# Designing a minibinder against a DUF4767 protein

The target is a DUF4767 domain-containing protein from Weissella confusa.

Target sequence: MSEKESVASSVVATPWSTEKRQQLAEFMSNWQTEMGQSYQEYYPGHDFDLYGLMFPSSLTDDGQTLRPTINKQFIDMQWSADGTGNHDYNLVAVYGGDASSNKQDPKLTMYLFTLHNGQPEVLVTQQNQGNPEGRLYLNPTDNQALQVGFDSIINND

Starting binder: LLEELEAAAEAAVRRGELPRRRFLRRLIRRARRAGLLREFFEMFREKLAKRLRERVEEGKISEETAEFNLRLFERIFREVAREVEREERRRRRR

Computed backbone of the complex, before any changes:
């Protein structure tokens, strides 16, 4: 019997928590070392600078900012500290850094850790300029270890 | 100083990347302290606009894309310039 079953009268089993955030930080610390890369965590009040655009703050900015897309379709994404929300993609963590093994050709990379209908999805972008449609092009990560690591954290037994 | 600022702007424009705010902040501080901020902005903007027009003529981007990226650069530059100005005012009041 898990101690989780003894949760108080305001029982809200949220999909994201301080414990899971710390598990992700530990995972990313090990994963980035294996990848030979360096990433840091970003969150509201502490933005990653992706070629002049600041995240996660730009997700709430109006005007000429780029808005998230997958397969060129705009998606409904917003920051969610506890993984809940009325958005299609609830963004629970942002990691940013340089994915390049060649320091003379840096590749700024941003990973977005999201919950889509409760499903963990890691999205990635290396975008370095704007476009007339105002799109921030995101793709599911091709890195299986990263996706599996996030899956395990969300489904923590 | 202006010659150094021009070389930095030229390098940034040739890569085709939007500049990082750290890059802009460093150069804006130098330009502002030298009384050259307006000249730096106008020079950087002109180089970017010229590079964007070249890419349109080469068929690599549309005029709408060029216009979007120029406006985005102007927005980012203004935001960083305001941040630097606030930093300088706080330092002077001490």
């Amino acid at each position: 019997m898990s101690e989780k079953e003894s949760v108080a009268s305001s029982v809200v089993a949220t999909p994201w928590s301080t414990e899971k955030r710390q598990q992700l930080a530990e995972f990313m610390s090990n994963w980035q070392t294996e990848m030979g890369q360096s990433y840091q965590e970003y969150y509201p009040g502490h933005d990653f600078d992706l070629y002049g655009l600041m995240f996660p703050s730009s997700l709430t900015d109006d005007g000429q900012t780029l808005r998230p897309t997958i397969n060129k379709q705009f998606i409904d994404m917003q920051w969610s500290a506890d993984g809940t929300g009325n958005h299609d993609y609830n963004l629970v963590a942002v990691y940013g850094g340089d994915a390049s093994s060649n320091k003379q050709d840096p590749k700024l990379t941003m990973y977005l850790f999201t919950l889509h209908n409760g499903q963990p999805e890691v999205l990635v972008t290396q975008q370095n300029q704007g476009n007339p449609e105002g799109r921030l092009y995101l793709n599911p990560t091709d890195n299986q270890a990263l996706q599996v690591g996030f899956d395990s954290i969300i489904n923590n037994d | 100083l202006l010659e150094e600022l021009e070389a930095a702007a030229e390098a940034a424009v040739r890569r085709g990347e939007l500049p990082r705010r750290r890059f802009l902040r460093r150069l804006i501080r130098r330009a502002r302290r030298a009384g050259l901020l307006r000249e730096f902005f106008e020079m950087f903007r002109e180089k970017l606009a010229k590079r964007l027009r070249e890419r349109v003529e080469e068929g690599k981007i549309s005029e709408e894309t060029a216009e979007f990226n120029l406006r985005l650069f102007e927005r980012i530059f203004r935001e960083v310039a305001r941040e630097v100005e606030r930093e300088e005012r706080r330092r002077r009041r001490r």

All structures and binding effects described here are computed predictions, not measurements.

## Round 1

In a binder loop, Glu17 rests against target Tyr51 and Asn128, and Arg20 against target Leu108. Arg53, in binder helix 3, has no stable contact. What do the substitutions E17L, R20S and R53E do?

Prediction: The variant ranks far lower than the starting design and has no reliable bound structure. The loop substitutions are the likelier causes, since both replace contacting side chains.

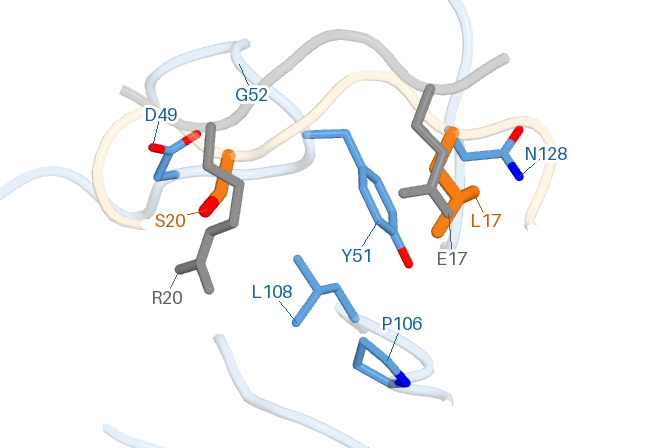
R20S and E17L near target Tyr51, Leu108 and Asn128, with old side chains gray, new ones orange and target residues blue. In every panel, a dashed line is a polar contact in that particular model; the text follows the consensus of the predictions, so the two can differ.

## Round 2

Back in the starting binder, Glu17 meets target Tyr51 and Asn128, while Pro19 grazes target Tyr51 and Gly52. How do E17R and P19I fare?

Prediction: The pair is predicted to strengthen binding and gives the best design so far. Arg17 still meets target Asn128 and forms a salt bridge with Asp105, while Ile19 remains peripheral. Binder Arg15 also reaches target Asp105, and the binder's Gly16 backbone hydrogen-bonds to target Gln129. Replacing a negative charge with a positive one near an aspartate plausibly explains the gain.

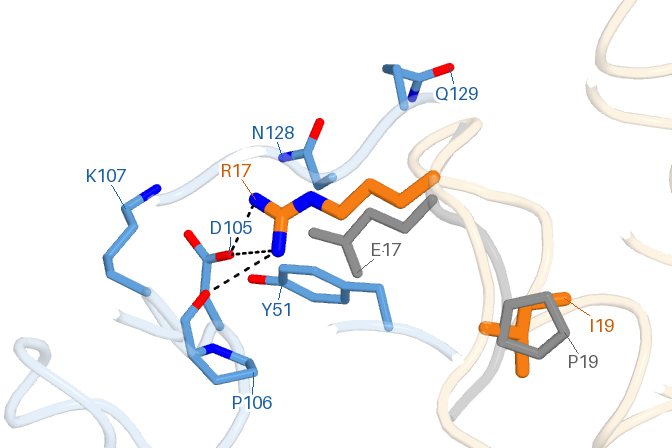
E17R and P19I near target Tyr51, Asp105 and Asn128.

## Round 3

Along binder helix 4, Glu64 touches target Pro132, Phe68 covers target Leu66 and Gly130 through Pro132, and Ile76 meets target Gly52. What follows from E64Q, F68V and I76V?

Prediction: The calculation strongly disfavors them and finds no convincing complex. The smaller valines may be unable to cover the same surface.

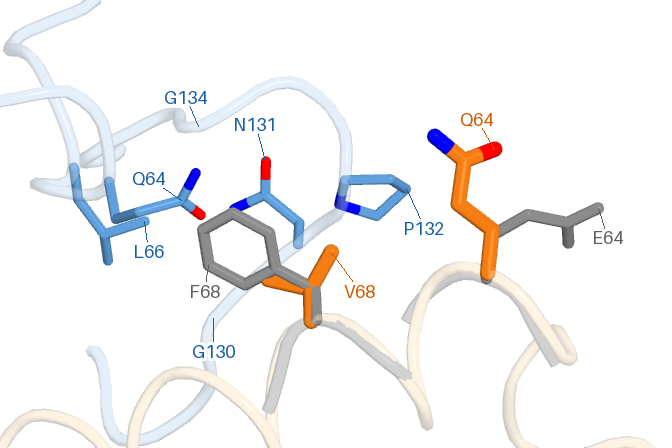
F68V and E64Q overlaid on the earlier complex, near target Leu66, Gly130 and Pro132.

## Round 4

Binder Ile19 skims target Tyr51 and Gly52, and binder Glu64 lies against target Pro132. Does shortening both, with I19V and E64D, matter?

Prediction: The ranking is essentially unchanged, and neither substitution is kept. Val19 makes a backbone hydrogen bond with target Gly52, and Asp64 retains the proline contact. Binder Arg15 and Arg22 lose contact with target Asp105 and Asp49, respectively, perhaps offsetting the new bond.

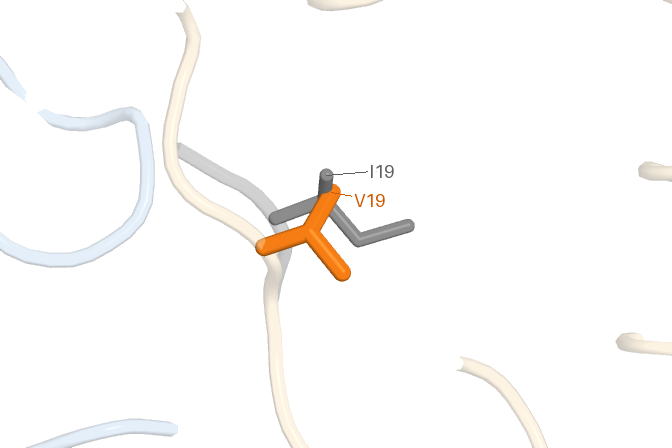
The binder's I19V substitution.

## Round 5

Arg21, in binder helix 2, hydrogen-bonds to target Asp49 through its backbone, bonds to the target's Gly52 backbone and lies along its Met54. Arg75, in binder helix 4, only brushes target Asp62 through Thr65. What happens with R21L and R75H?

Prediction: The variant underperforms badly in silico, with no dependable placement on the target. Leucine has no side-chain hydrogen-bond donor, making R21L the stronger suspect.

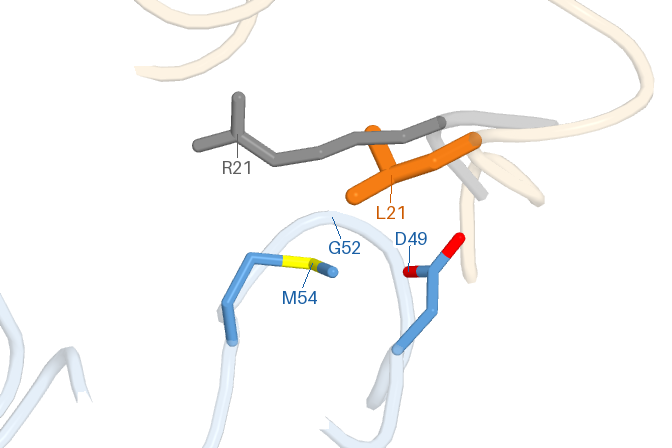
R21L overlaid on the earlier complex, near target Asp49, Gly52 and Met54.

## Round 6

Binder Arg17 pairs with target Asp105. Its neighbor Leu18 nestles among target Tyr51, Asn128 and Gln129, sharing a backbone hydrogen bond with that asparagine. What is the effect of R17M and L18F?

Prediction: They are predicted to weaken binding greatly, and the bound geometry is uncertain. Methionine cannot form the salt bridge, and phenylalanine may be too bulky for leucine's place.

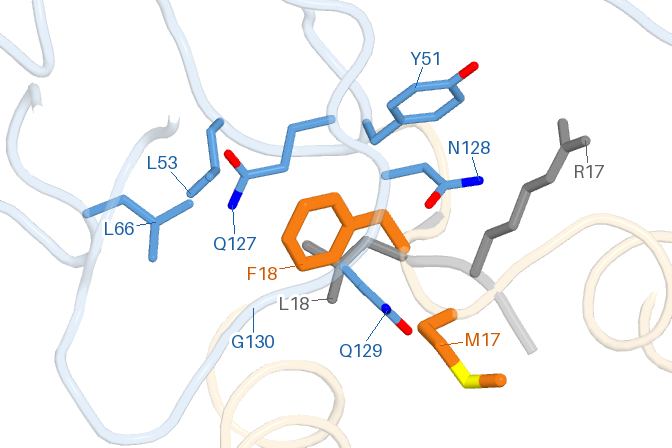
L18F and R17M near target Tyr51, Asn128 and Gln129.

## Round 7

In the binder's loops, Arg15 forms a salt bridge with target Asp105 and Ile61 has no lasting contact. Binder Phe68 spans target Leu66 and Gly130 through Pro132. How do R15D, I61N and F68Y compare?

Prediction: This design ranks higher and becomes the best design so far. Asn61 hydrogen-bonds to target Gln129, Tyr68 keeps the ring's contacts except target Leu66, and binder Arg14 takes over the salt bridge from position 15. Binder Ile19 also gains a backbone bond with target Gly52. The added hydrogen bonds may outweigh a few lost packing contacts, though no substitution can be credited alone.

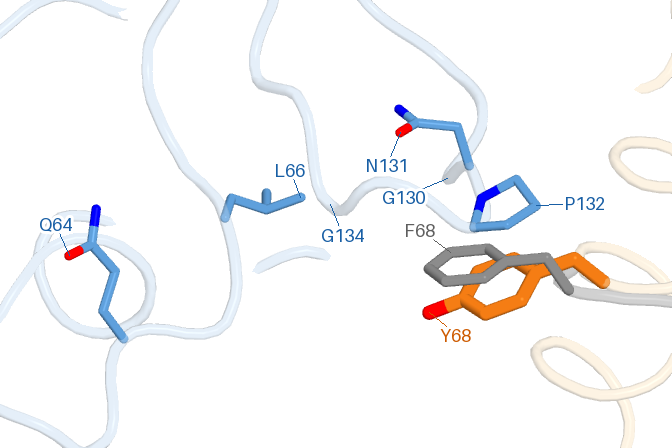
F68Y near target Gly130, Asn131 and Pro132.

## Round 8

Binder Arg21 and Arg22 both bond to target Asp49 through their backbones, and the former also contacts target Gly52 and Met54. What do R21D and R22I bring?

Prediction: They are predicted to impair binding severely, leaving no trustworthy complex. Asp21 lacks arginine's reach and might repel target Asp49.

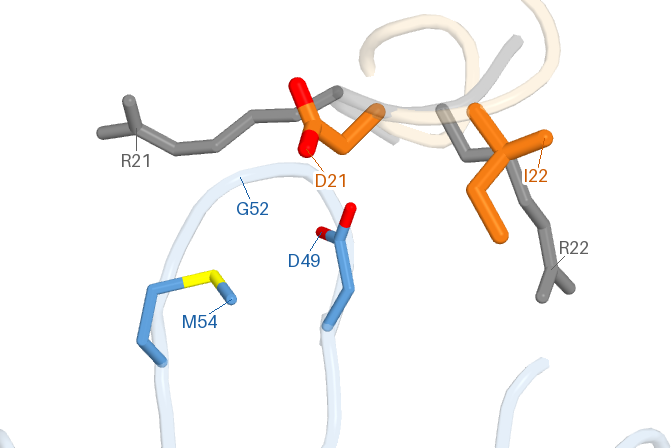
R21D and R22I overlaid on the earlier complex, near target Asp49, Gly52 and Met54.

## Round 9

Binder loop residue Arg14 pairs with target Asp105, while Thr65 in helix 4 lightly touches target Gln129, Gly130 and Pro132. Where do R14K and T65E lead?

Prediction: The calculation favors the pair, and both are carried forward. Lys14 preserves the salt bridge, and Glu65 only grazes target Pro132. These contacts do not explain the gain.

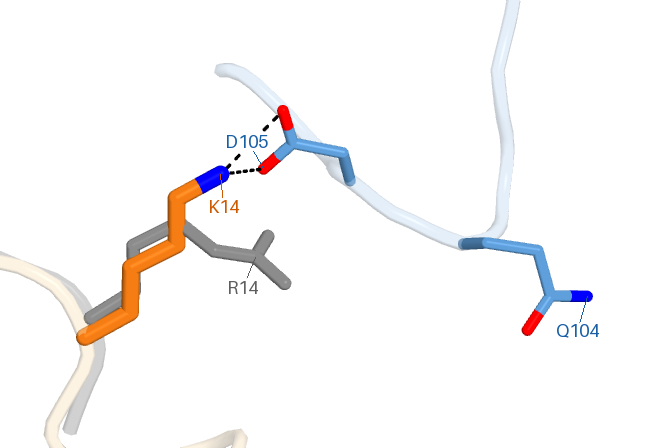
R14K near target Gln104 and Asp105.

## Round 10

Leu52, in binder helix 3, brushes target Gln129. Binder Glu64 and Tyr68 together cover target Gly130 through Pro132. How does the design respond to L52Y, E64M and Y68E?

Prediction: It ranks far lower and docks differently. Met64 now meets target Arg67 and Phe74, Glu68 pairs with target Arg135, and Tyr52 skims target Gln73. Losing the aromatic ring at position 68 may undermine the original arrangement.

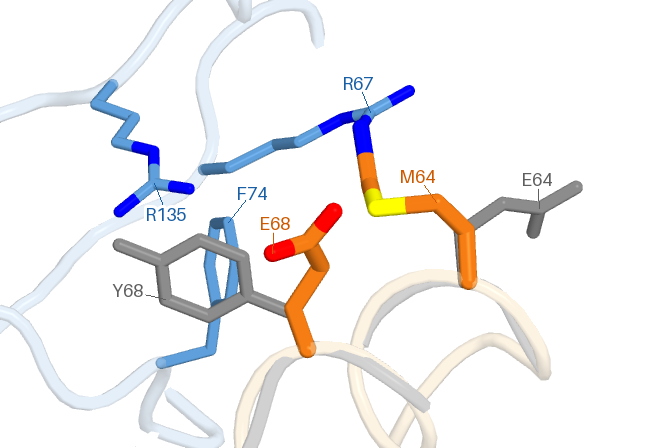
Y68E and E64M, with the two binders overlaid, near target Arg67, Phe74 and Arg135.

## Round 11

The backbone of binder Gly16 bonds to target Gln129, and binder Arg20 leans on target Leu108. What comes of G16R and R20Q?

Prediction: The pair is heavily disfavored by the calculation, with no clear binding mode. Glycine may permit a loop shape that arginine cannot easily adopt, although R20Q could contribute.

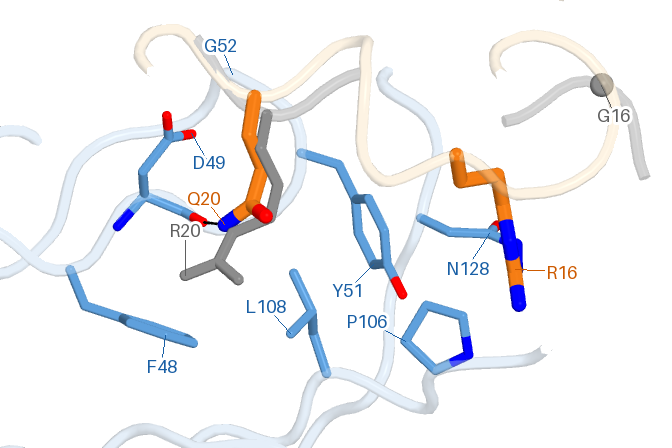
R20Q and G16R near target Tyr51, Leu108 and Asn128.

## Round 12

In the best design so far, Arg17 lies against target Tyr51 and Asn128, Ile19 shares a backbone bond with target Gly52, and Arg20 touches target Leu108. What about R17V, I19K and R20N?

Prediction: Binding is predicted to weaken sharply, and the binder cannot be placed reliably. Valine lacks Arg17's length and charge, and such closely spaced substitutions may distort the loop.

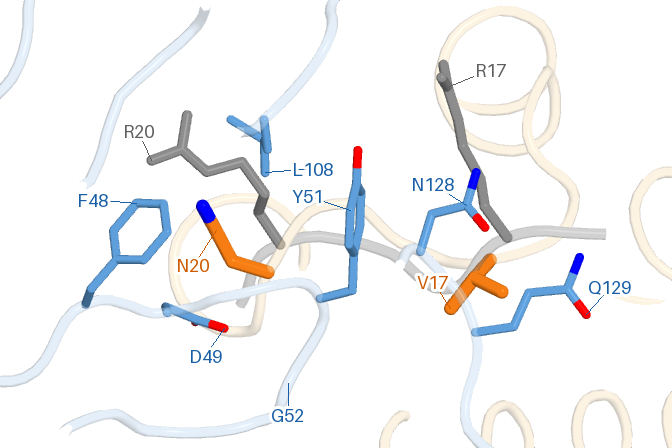
R17V and R20N near target Tyr51, Leu108 and Asn128.

## Round 13

Binder Ile19 bonds to target Gly52, binder Arg20 meets target Leu108, and binder Glu65 just reaches target Pro132. How do I19L, R20M and E65Q perform?

Prediction: They underperform by a wide margin in silico. Yet Leu19 keeps the backbone bond, Met20 contacts target Asp49, Pro106 and Leu108, and Gln65 hydrogen-bonds to target Gln129 and Gly130. The contacts leave the drop unexplained: a fuller-looking interface need not rank higher.

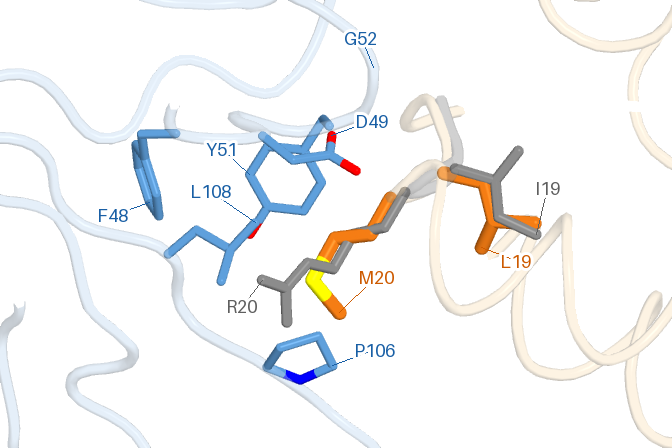
R20M and I19L near target Asp49, Gly52, Pro106 and Leu108.

## Round 14

Binder Arg20 sits against target Leu108, and binder Asn61 hydrogen-bonds to target Gln129. What changes with R20S and N61S?

Prediction: The variant ranks lower. Ser20 makes only glancing contacts, Ser61 has no steady partner, and binder Ile19 loses its bond with target Gly52. Serine may be too short at either site, and a new bond from binder Arg55 to target Gln129 apparently does not compensate.

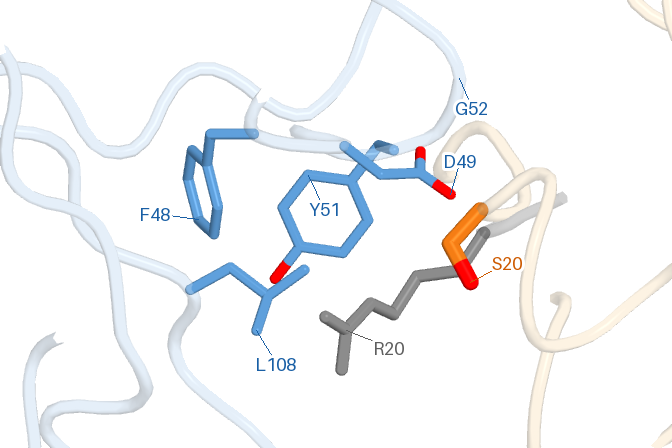
R20S near target Asp49, Tyr51, Gly52 and Leu108.

## Round 15

Binder Ala11 in helix 1 and Leu70 in helix 4 have no consistent target contact, while Arg20 touches target Leu108. What results from A11R, R20V and L70V?

Prediction: Together they are predicted to improve binding, and all are kept. Val20 rests against target Asp49, Arg11 brushes target Gln104, and Val70 stays uninvolved. Binder Arg17 gains a hydrogen bond to the backbone of target Pro106. A compact, branched valine may steady the loop, but its effect is not isolated.

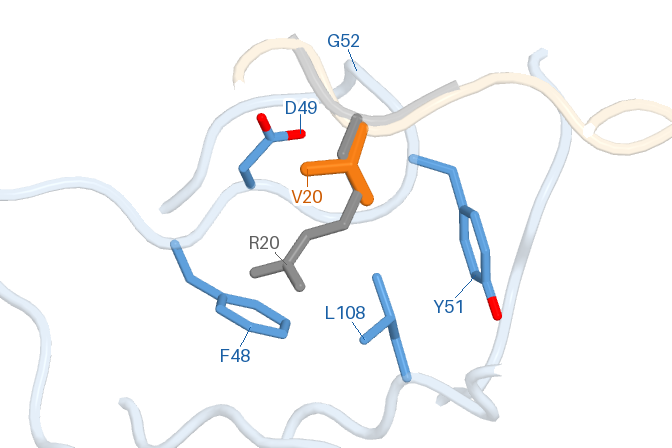
R20V near target Asp49, Tyr51 and Leu108.

## Round 16

Binder Arg17 now engages target Tyr51, Asp105, Pro106 and Asn128, and binder Val20 meets target Asp49. Arg26, in binder helix 2, has no regular target partner. How do R17F, V20S and R26E rank?

Prediction: They rank far lower. Phe17 contacts target Gln129 instead, and Ser20 hardly engages the target. Losing arginine's salt bridge and hydrogen bond probably matters, alongside the lost valine contact.

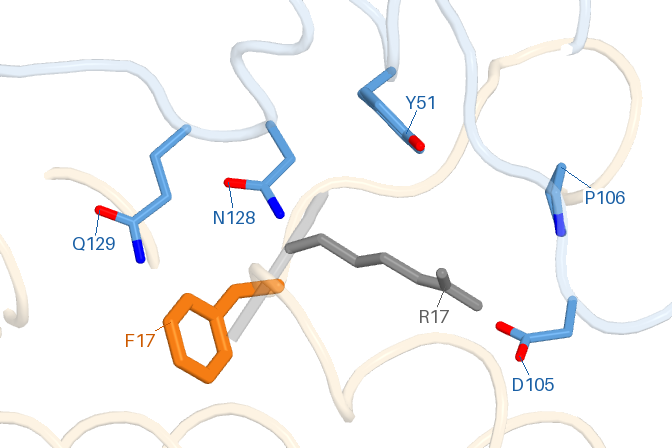
R17F near target Tyr51, Asp105, Pro106 and Gln129.

## Round 17

Binder Arg21 engages target Asp49, Gly52 and Met54. Binder Asp15 grazes target Asn128 and Gln129, and Leu72 in binder helix 4 skims target Leu53 and Gly130. What do D15E, R21L and L72A do?

Prediction: The calculation strongly disfavors them and settles on no reliable complex. R21L is shared with round 5, adding to the suspicion that this arginine matters.

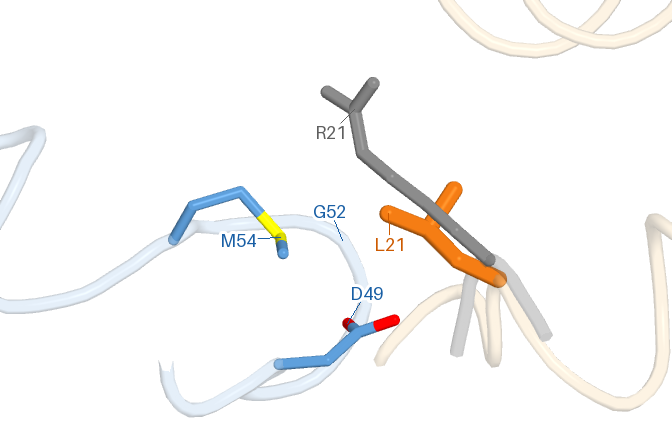
R21L overlaid on the earlier complex, beside target Asp49, Gly52 and Met54.

## Round 18

Binder Arg17 bonds to target Asp105 and Pro106, binder Leu18 sits among target Tyr51, Asn128 and Gln129, and binder Glu64 touches target Pro132. What is expected of R17M, L18K and E64I?

Prediction: They are predicted to impair binding greatly, with no credible bound structure. As in round 6, methionine removes the salt bridge, while lysine may bring a charge into a site better suited to leucine.

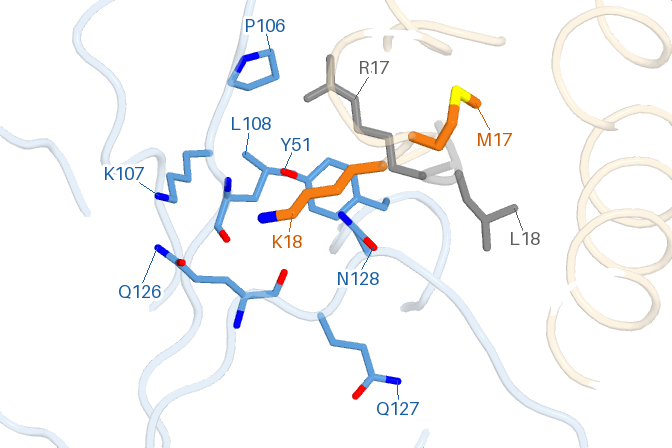
R17M and L18K overlaid on the earlier complex, near target Tyr51, Pro106 and Asn128.

## What this target wants from a binder

The best design overall comes from round 15 and far outperforms the start in silico, with a confidently predicted interface. It carries A11R, R14K, R15D, E17R, P19I, R20V, I61N, T65E, F68Y and L70V.

Final binder: LLEELEAAAERAVKDGRLIVRRFLRRLIRRARRAGLLREFFEMFREKLAKRLRERVEEGKNSEEEAEYNVRLFERIFREVAREVEREERRRRRR

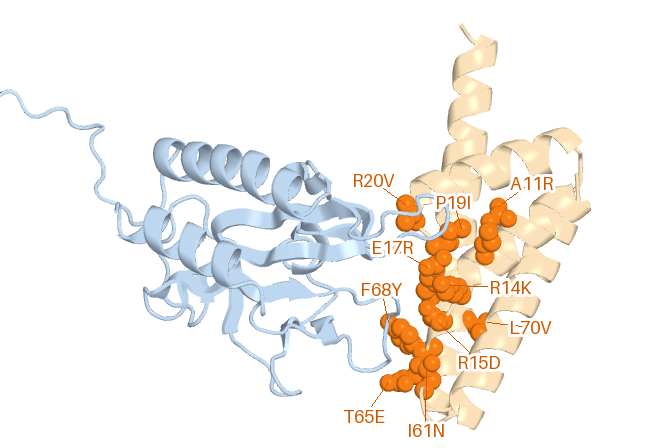
The final complex, with the target pale blue, the binder pale orange and side chains that differ from the start as orange spheres.

Substitutions were always made in groups, so preferences at single positions are inferences. In the main binder loop, the predictions favor positive side chains at 14 and 17, facing target Asp105. They also favor glycine at 16, leucine at 18 and isoleucine or valine at 19, whose backbones bond to target Gln129, Asn128 and Gly52, respectively. Binder position 20 accommodates valine or arginine, and Arg21 supplies reach and hydrogen bonding around target Asp49, Gly52 and Met54.

Along target Gln129 through Pro132, the predictions favor hydrogen-bonding asparagines at binder positions 61 and 69, glutamate or aspartate at 64, and an aromatic ring at 68. Binder Ile76 adds nonpolar contact with target Gly52.

The calculations argue against designs with a nonpolar residue at 17, an aromatic or charged one at 18, or serine, asparagine, glutamine or methionine at 20, and against those that give up Arg21 or the ring at 68.